Reviewing side-chain changes in a minibinder against a DUF4252 domain

Methionine is the signature residue of this site, appearing on its strands, its loops and a neighbouring helix. The target is a DUF4252 domain-containing protein from Gammaproteobacteria, and the sequence shown may be just one domain of it. The minibinder has 63 residues and starts with its first helix laid across the site. Every structure and binding effect here is computed, not measured.

Target: MKQPAILISSVVLLTSAQAIAQSAEEAATACSEAARLIAEDDLSGALDEAKWCVESLQQLRQNATLTVFPDAVEGYTGGEIDNQSAMGMTIIQRTYSSDGKHVSVSLTTGMAGGGLAALAQLGMGMGGGGGKKIRVQKRTVLDMSDAGGESQYMVQLKSGGMLTISSNDLQADQLLPFVRNFPIAELDEALQP

Starting binder: SPNLSPEERREARVMYLFVRNFRPLLRAYLRAHGPEGELGRLLQEALEFGERYEREQAAERAA

A model of the two together, with the target as the first chain:
Amino acid sequence: MKQPAILISSVVLLTSAQAIAQSAEEAATACSEAARLIAEDDLSGALDEAKWCVESLQQLRQNATLTVFPDAVEGYTGGEIDNQSAMGMTIIQRTYSSDGKHVSVSLTTGMAGGGLAALAQLGMGMGGGGGKKIRVQKRTVLDMSDAGGESQYMVQLKSGGMLTISSNDLQADQLLPFVRNFPIAELDEALQP
Amino acid sequence: SPNLSPEERREARVMYLFVRNFRPLLRAYLRAHGPEGELGRLLQEALEFGERYEREQAAERAA
């Protein structure tokens, strides 16, 4: 009895990509154990393993999402990642800084997937100057900047979430290169099942 | 408020972050449709919650 110990007890230094692959294998093992216990008519044990399966998958998805917030974009260096979940929503954000200027990147996921997209469509239909639509990395991006205040771009993700990129320190035209070079597609693909 | 549970504080913060991130869209809806009806009232209440949250955070820092 033996094969799991070989995989786990090896002294292996993992890179981020290898750690994600190892975590995926461990999550798959936990979920398969629940199915095995159902087949053995051990429903109490199966429920315990199913709870562990769900927790493992949630961790794996969160870790993958966190790794696609790059440490630097357009010469701005990322700070600590703030990750909060409540009421069926998850909000993950990171502030990027250079020379005393800040850019905030915030990802909102959860809720019924259509609700965030519906709000974005309403903004586009009502907008005027602050609701201009552009395309970046095959996603719709809305310039929702306030003329006297914060510059803000909102990105409709294919996964159903919304990415908000904003700054009080940059005008919209100065913020746009950051938006175009943020790995939006990579982040969005990590959110899809 | 110092009487909120840890869970209530987390919920308030998540709601605040949502309002802050979506404020331009919430305001755009209210400009176009007014605060009447279920959705208009909810969005206006959300915006008011965001302002109240900011005031309470400022007051706590000043104390």
């Amino acid at each position: 009895m033996k094969q799991p110990a070989i995989l786990i007890s090896s002294v292996v230094l993992l890179t981020s990509a290898q750690a994600i692959a190892q975590s995926a294998e461990e999550a798959a093992t936990a979920c398969s154990e629940a199915a095995r216990l159902i087949a053995e008519d051990d429903l109490s044990g199966a429920l315990d393993e199913a709870k562990w399966c769900v927790e493992s998958l949630q961790q794996l998805r969160q870790n993958a999402t966190l790794t696609v917030f790059p440490d630097a974009v357009e010469g701005y260096t990322g700070g600590e990642i703030d990750n909060q979940s409540a009421m069926g929503m998850t909000i993950i954000q990171r502030t990027y800084s250079s020379d005393g200027k800040h850019v905030s990147v915030s990802l909102t996921t959860g809720m019924a997937g259509g609700g965030l997209a519906a709000l974005a469509q309403l903004g586009m239909g009502m907008g005027g100057g602050g609701g201009k639509k552009i395309r970046v990395q095959k996603r719709t991006v809305l310039d929702m900047s306030d003329a006297g205040g914060e510059s803000q771009y909102m990105v409709q993700l294919k996964s159903g979430g919304m990415l908000t990129i904003s700054s009080n320190d940059l005008q919209a035209d100065q913020l746009l290169p950051f938006v175009r070079n943020f790995p939006i597609a990579e982040l969005d693909e990590a959110l899809q099942p | 408020s110092p009487n909120l549970s840890p869970e209530e504080r987390r919920e308030a913060r998540v709601m605040y972050l949502f309002v802050r991130n979506f404020r331009p869209l919430l305001r755009a809806y209210l400009r176009a449709h007014g605060p009447e009806g279920e959705l208009g009232r909810l969005l206006q209440e959300a915006l008011e919650f965001g302002e109240r949250y900011e005031r309470e955070q400022a007051a706590e820092r000043a104390a």

Each step alters the parent sequence, meaning the best design so far. All changes are in the binder, and residues numbered 82 or higher belong to the target.

Step 1. The changes are Arg10 to Gln and Leu26 to Phe, both in the first helix. Arg10 hydrogen-bonds to the backbone of the target's Ser85, while Leu26 grazes Leu119. On a quick pass, the pair seems to help predicted binding, and both are carried forward. Gln10 keeps the backbone bond and adds one to Gln84, and Phe26 packs against Leu119. The binder's Asn21 also gains a hydrogen bond to Thr108 and contact with Thr164, though Glu11 leaves Ala86. An amide suits the polar strand and a larger hydrophobe suits the target helix, so either change could be responsible.

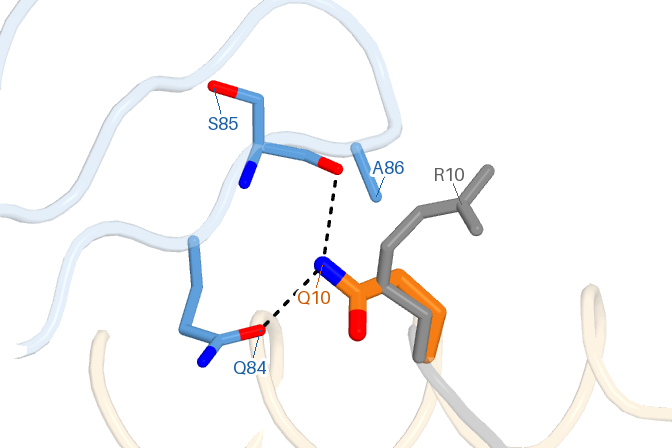
Arg10 to Gln beside Gln84, Ser85 and Ala86, with the old side chain in gray, the new one in orange and target residues in blue. In every panel, a dashed line is a polar contact in that particular model; the discussion ignores those that don't recur across predictions.

Step 2. Phe22 goes to Trp and Phe26 to Arg. Phe22 sits among the target's Thr108, Leu116, Leu119, Met154 and Met162, and Phe26 rests on Leu119. With these changes, the binder's predicted hold loosens sharply, and the parent sequence stays. No reliable bound arrangement emerges, so new contacts cannot be described. Tryptophan may overfill the pocket, or arginine may sit poorly against leucine.

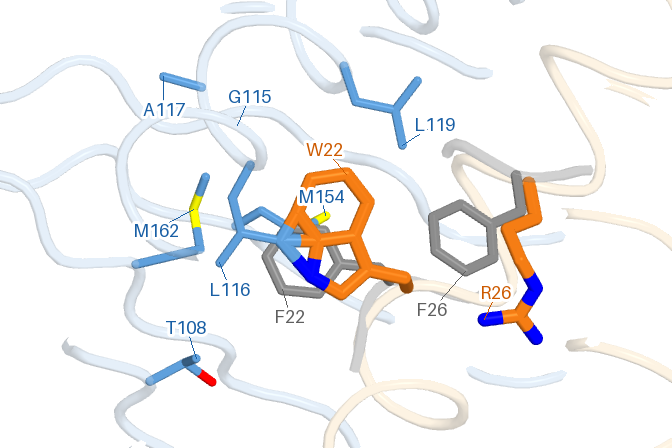
Phe22 to Trp and Phe26 to Arg, with target residues including Thr108, Leu116, Leu119, Met154 and Met162.

Step 3. Leu43, in the second helix and without lasting target contact, goes to Phe. There is reason to expect that this makes binding stronger, and it joins the parent sequence. Phe43 reaches the target's Leu122, as does the binder's Leu25, while the contacts of Phe26 with Leu119 and Asn21 with Thr164 fade. The larger ring probably lets the second helix help cover a hydrophobic patch.

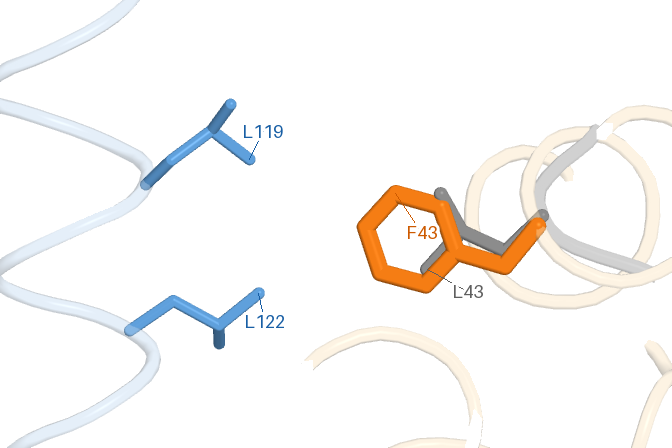
Leu43 to Phe, with the target's Leu119 and Leu122.

Step 4. Ala32, late in the first helix and just brushing the target's Met126, goes to Glu. In the model, this change leaves binding about as is, and it is not kept. Glu32 makes no persistent contact, while the binder's Leu25 picks up Met144. At this rim position, the charge can probably remain in water.

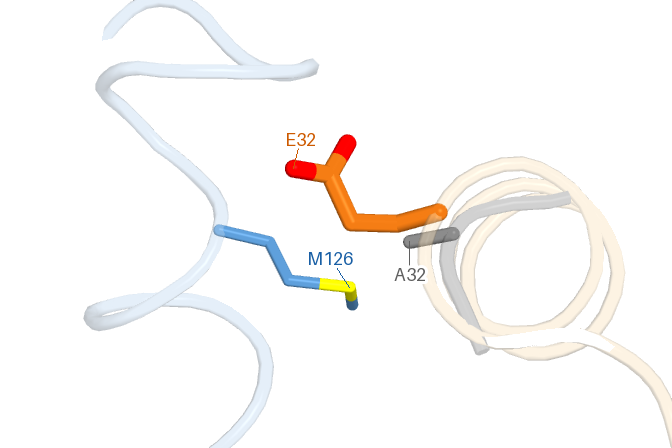
Ala32 to Glu, with the target's Met126.

Step 5. Glu11 goes to His and Val14 to Ala. In the first helix, Glu11 lies against the target's Met87, and Val14 nestles along Gln84, Ser85, Ala86, Met87 and Met89. A quick pass suggests that the pair badly hurts predicted binding, so both are dropped. His11 only skims Ala86, and Ala14 retains just Gln84. The binder's Gln10 loses its hydrogen bonds and Leu17 leaves Gln84, despite a new salt bridge from Arg23 to the target's Glu150. Removing valine's branches plausibly unseats this end of the helix, although His11 may share the blame.

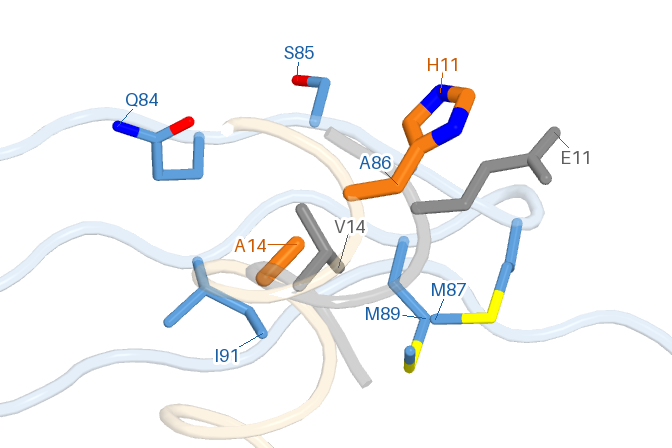
Val14 to Ala and Glu11 to His, with the target's Gln84 through Met87, Met89 and Ile91.

Step 6. Leu25, which packs from the first helix against the target's Leu119 and Leu122, goes to His. With histidine here, the modelled hold loosens greatly, and leucine stays. His25 lies against Gly123 and Met154 instead, and the binder's Phe22 loses Thr108. A flat, polar ring is probably a poor substitute for an aliphatic side chain meshing with leucines.

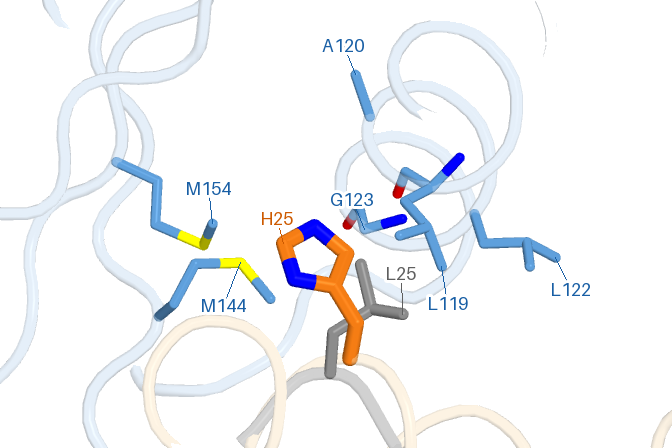
Leu25 to His, with target residues including Leu119, Leu122, Gly123 and Met154.

Step 7. Gly37, a loop residue with no regular target contact, goes to Ser. There is reason to expect binding that is neither stronger nor weaker, so the parent sequence stands. Ser37 also stays clear of the target, which likely explains the indifference.

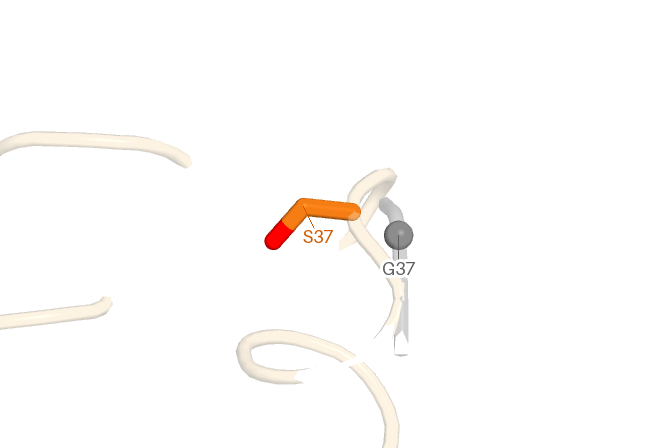
Gly37 to Ser, with no target residue near enough to draw.

Step 8. Gly50, in the second helix and away from the interface, goes to Ala. This change leaves computed binding essentially as is and is not adopted. Ala50 does not engage the target either, though the binder's Leu25 gains Met144 and Phe22 loses Thr108. Alanine generally favors helices, but no binding benefit is predicted here.

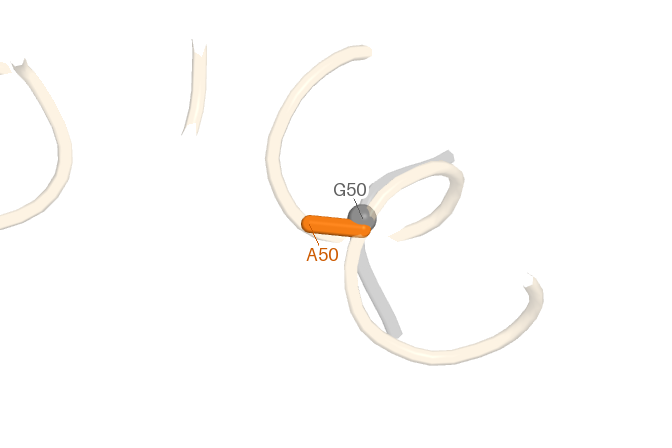
Gly50 to Ala, with no target residue close by.

Step 9. Phe18 goes to Tyr and His33 to Lys, both in the first helix. Phe18 spans the target's Met89 and Leu119, whereas His33 lightly touches Met126. At first pass, the pair seems to hurt predicted binding, and neither is kept. Tyr18 holds Met89 but trades Leu119 for Thr108 and Leu116, and Lys33 has no settled contact. The binder's Phe26 regains Leu119 while Leu25 loses Leu122. The hydroxyl may shift the ring in these largely nonpolar surroundings, but its effect cannot be separated from the lysine's.

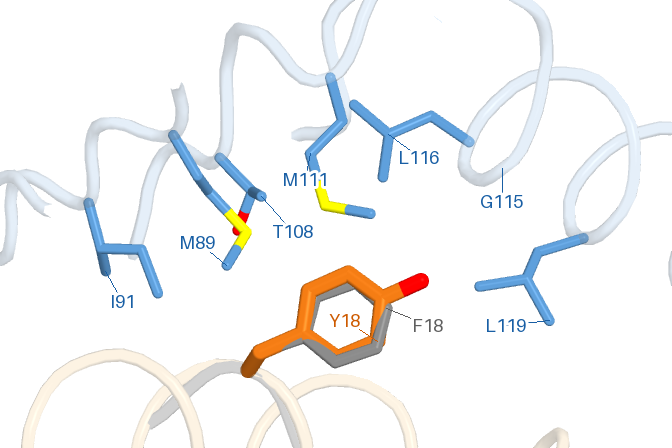
Phe18 to Tyr, with target residues including Met89, Thr108, Leu116 and Leu119.

Step 10. Val19, in the first helix but without sustained target contact, goes to Ile. With isoleucine, the predicted hold is about unchanged, and valine remains. Ile19 finds no partner, although the binder's Leu25 adds Met144. The extra carbon apparently has no target surface to cover.

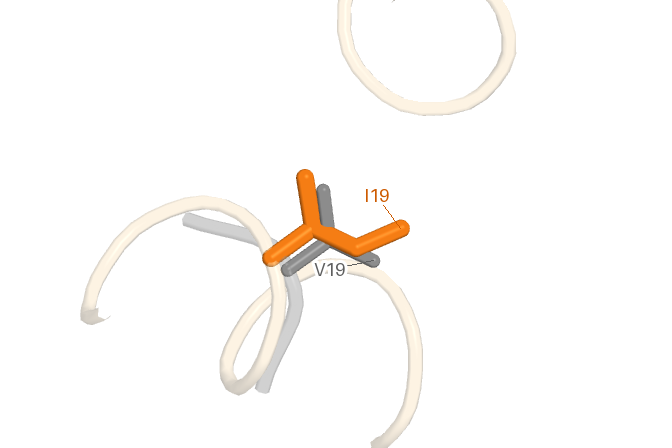
Val19 to Ile, with no target residue within drawing range.

Step 11. Phe18, which bridges the target's Met89 and Leu119, goes to Trp. There is reason to expect that this makes binding weaker, so phenylalanine stays. Trp18 keeps Met89 but meets Ala112 in place of Leu119. Further along the binder, Leu25 loses Leu122 and Tyr29 loses Met126. As with tyrosine, a bigger ring seems to disturb packing against the target helix.

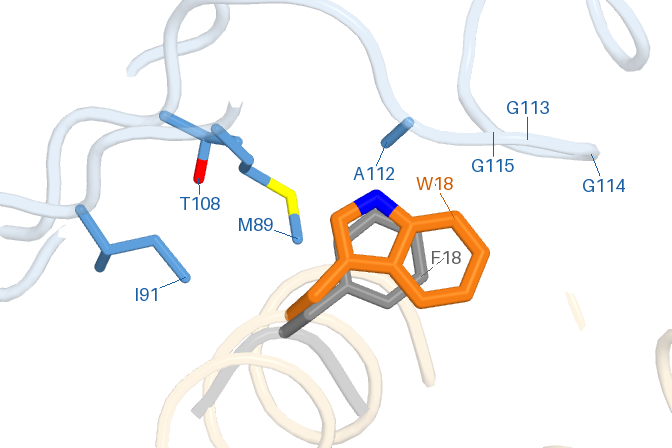
Phe18 to Trp, with target residues including Met89, Ile91, Thr108 and Ala112.

Step 12. Leu25 goes to Gly and Leu39 to Met. Leu25 presses on the target's Leu119 and Leu122, while Leu39, in the second helix, has no consistent contact. In the model, the pair weakens binding and is set aside. Gly25 only grazes Met126, Met144 and Met154, and the binder's Phe22 loses Thr108 and Leu119, although Met39 reaches Leu122. Losing leucine's packing is a likely cause, consistent with step 6, but the methionine's own effect is unknown.

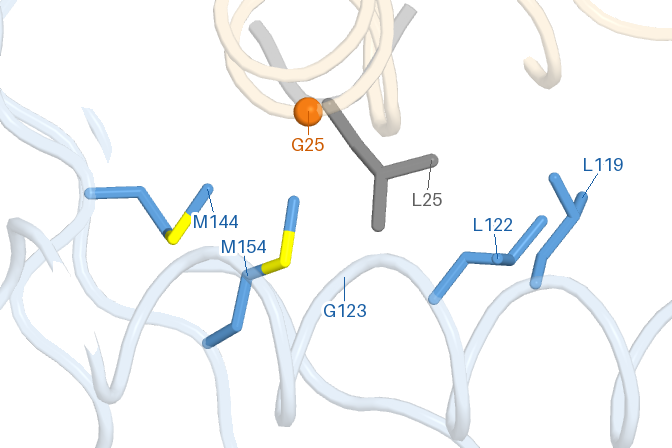
Leu25 to Gly, with the target's Leu119, Leu122, Gly123, Met144 and Met154.

Step 13. Met15, in the first helix and resting on the target's loop residue Met87, goes to Tyr. On a quick pass, this seems neutral for predicted binding, and it is not carried forward. Tyr15 makes only glancing contact with Met87, suggesting that close packing from this position matters little.

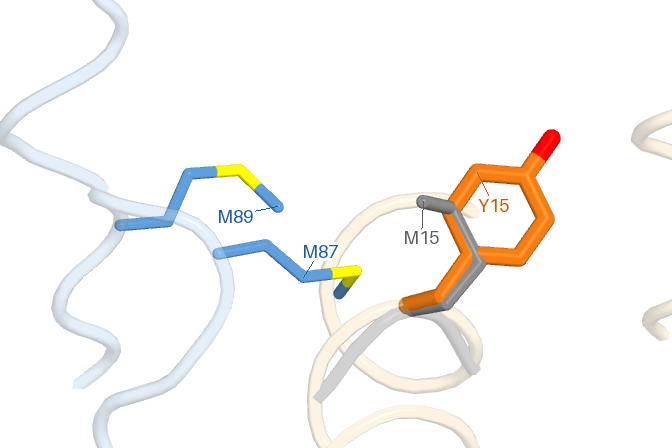
Met15 to Tyr, with the target's Met87 and Met89.

Step 14. Arg20 goes to Lys and Ala32 to Glu. From the first helix, Arg20 hydrogen-bonds to the target's Gln93, and Ala32 skims Met126. With both changes, the modelled hold is much the same, and the parent sequence stands. Lys20 merely brushes Gln93 and Gln152, Glu32 brushes Met126, and the binder's Phe22 loses Thr108. The arginine's bond appears dispensable, perhaps because water competes for it.

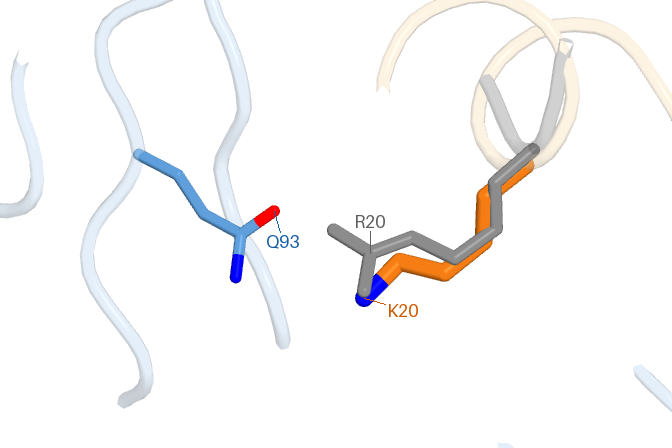
Arg20 to Lys, with the target's Gln93.

Step 15. Phe22 goes to Lys and Ala32 to Gln. Phe22 fills the target pocket formed by Thr108, Leu116, Leu119, Met154 and Met162, while Ala32 just reaches Met126. There is reason to expect far weaker binding, and both changes are discarded. Lys22 only grazes Leu116, Met154 and Met162, and Gln32 has no lasting contact. The binder's Asn21 loses its backbone hydrogen bond to Gln152, and Leu25 leaves both target leucines. Since position 32 tolerates glutamate, the likelier cause is replacing a ring with a charge in a hydrophobic pocket.

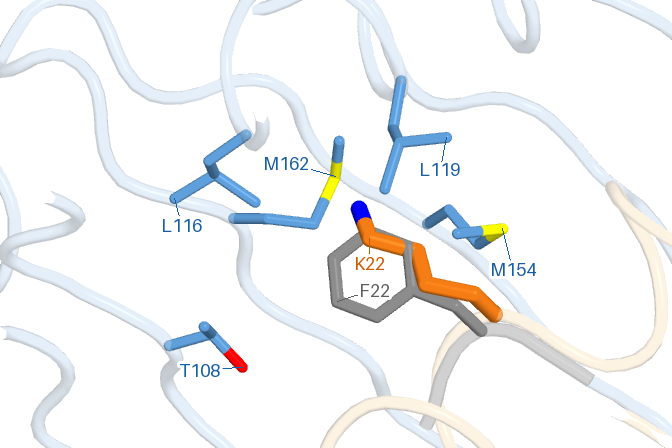
Phe22 to Lys, with the target's Thr108, Leu116, Leu119, Met154 and Met162.

Step 16. Gln10 goes to Asp and Tyr29 to Lys, toward opposite ends of the first helix. Gln10 hydrogen-bonds to the target's Gln84 and the Ser85 backbone, and Tyr29 covers Leu122 and Met126. Together, the changes weaken computed binding and are not retained. Asp10 only skims Ala86, while Lys29 bonds to the backbone of Leu122 and Gly125 and packs against Gly123. The binder's Met15 and Phe18 gain Leu116, and Phe18 adds Ala120, but Phe22 loses Leu116 and Leu119 and Asn21 loses its Gln152 bond. Aspartate cannot donate a side-chain hydrogen bond and lysine offers less nonpolar cover, so either could drive this rearrangement.

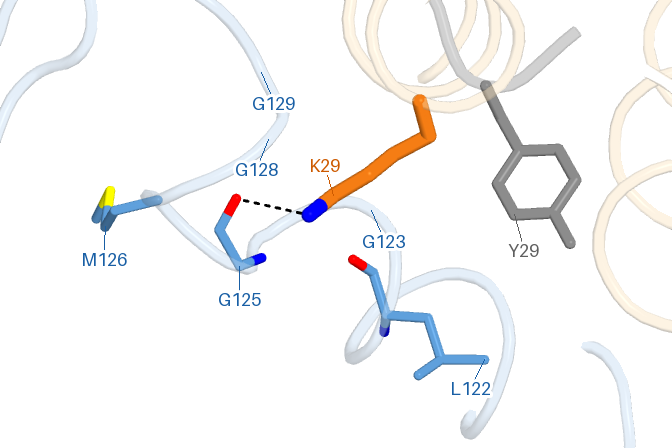
Tyr29 to Lys, with target residues including Leu122, Gly123, Gly125 and Met126.

Step 17. Glu11, which leans on the target's Met87, goes to Trp. A quick pass suggests that this hurts predicted binding, so glutamate stays. Trp11 still packs against Met87, and the binder's Phe22 loses Thr108. That loss also occurs in neutral steps, so the contacts do not explain the result.

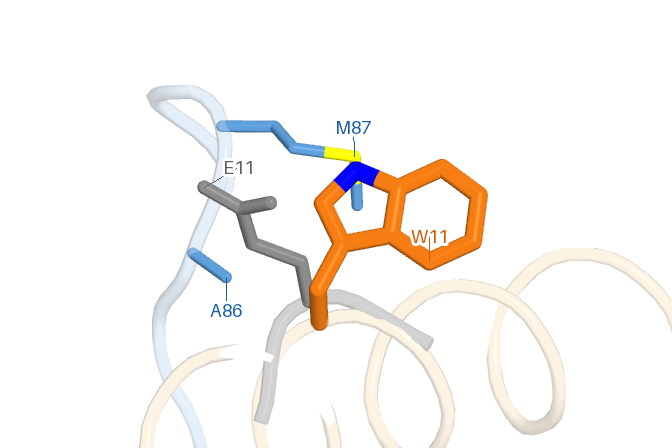
Glu11 to Trp, with the target's Ala86 and Met87.

The best design overall comes from step 3 and combines Arg10 to Gln, Leu26 to Phe and Leu43 to Phe. It is predicted to bind better than the start, with a confidently modelled interface.

Final binder: SPNLSPEERQEARVMYLFVRNFRPLFRAYLRAHGPEGELGRLFQEALEFGERYEREQAAERAA

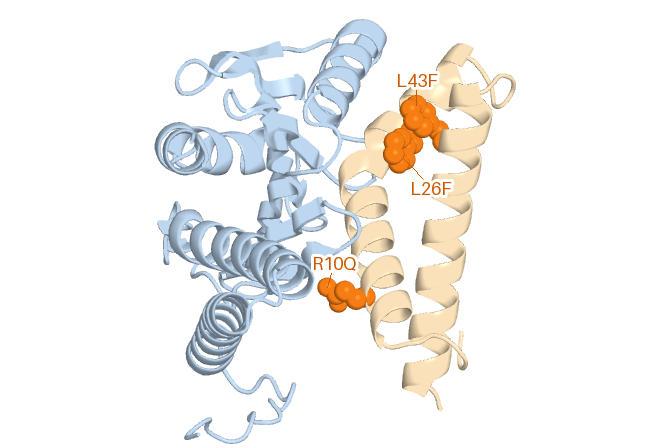
The whole final complex, with the target in pale blue, the binder in pale orange and side chains that differ from the start as orange spheres.

For this target, the predictions favor a hydrophobic face of well-matched side chains. On the binder, that means phenylalanine at 22 in the pocket by the target's Leu116, Met154 and Met162, phenylalanine at 18 between Met89 and Leu119, and leucine at 25 against Leu119 and Leu122. Phenylalanine at 43 extends the cover over Leu122. Val14, Tyr29, Gln10 and Phe26 are also worth keeping, though each was changed only in pairs.

Around that face, the best model retains Glu11 against the target's Met87, Arg13 paired with Asp82, and Asn21 bonded to Ser106, Thr108 and Gln152, the latter two binder residues untested. Positions 15, 19, 20, 32, 37 and 50 tolerate the changes tried without predicted gain. The predictions argue against larger rings at 18, tryptophan at 11 and histidine at 25. Less directly, they discourage shrinking 14 or 25 and placing charge or extra bulk at 22.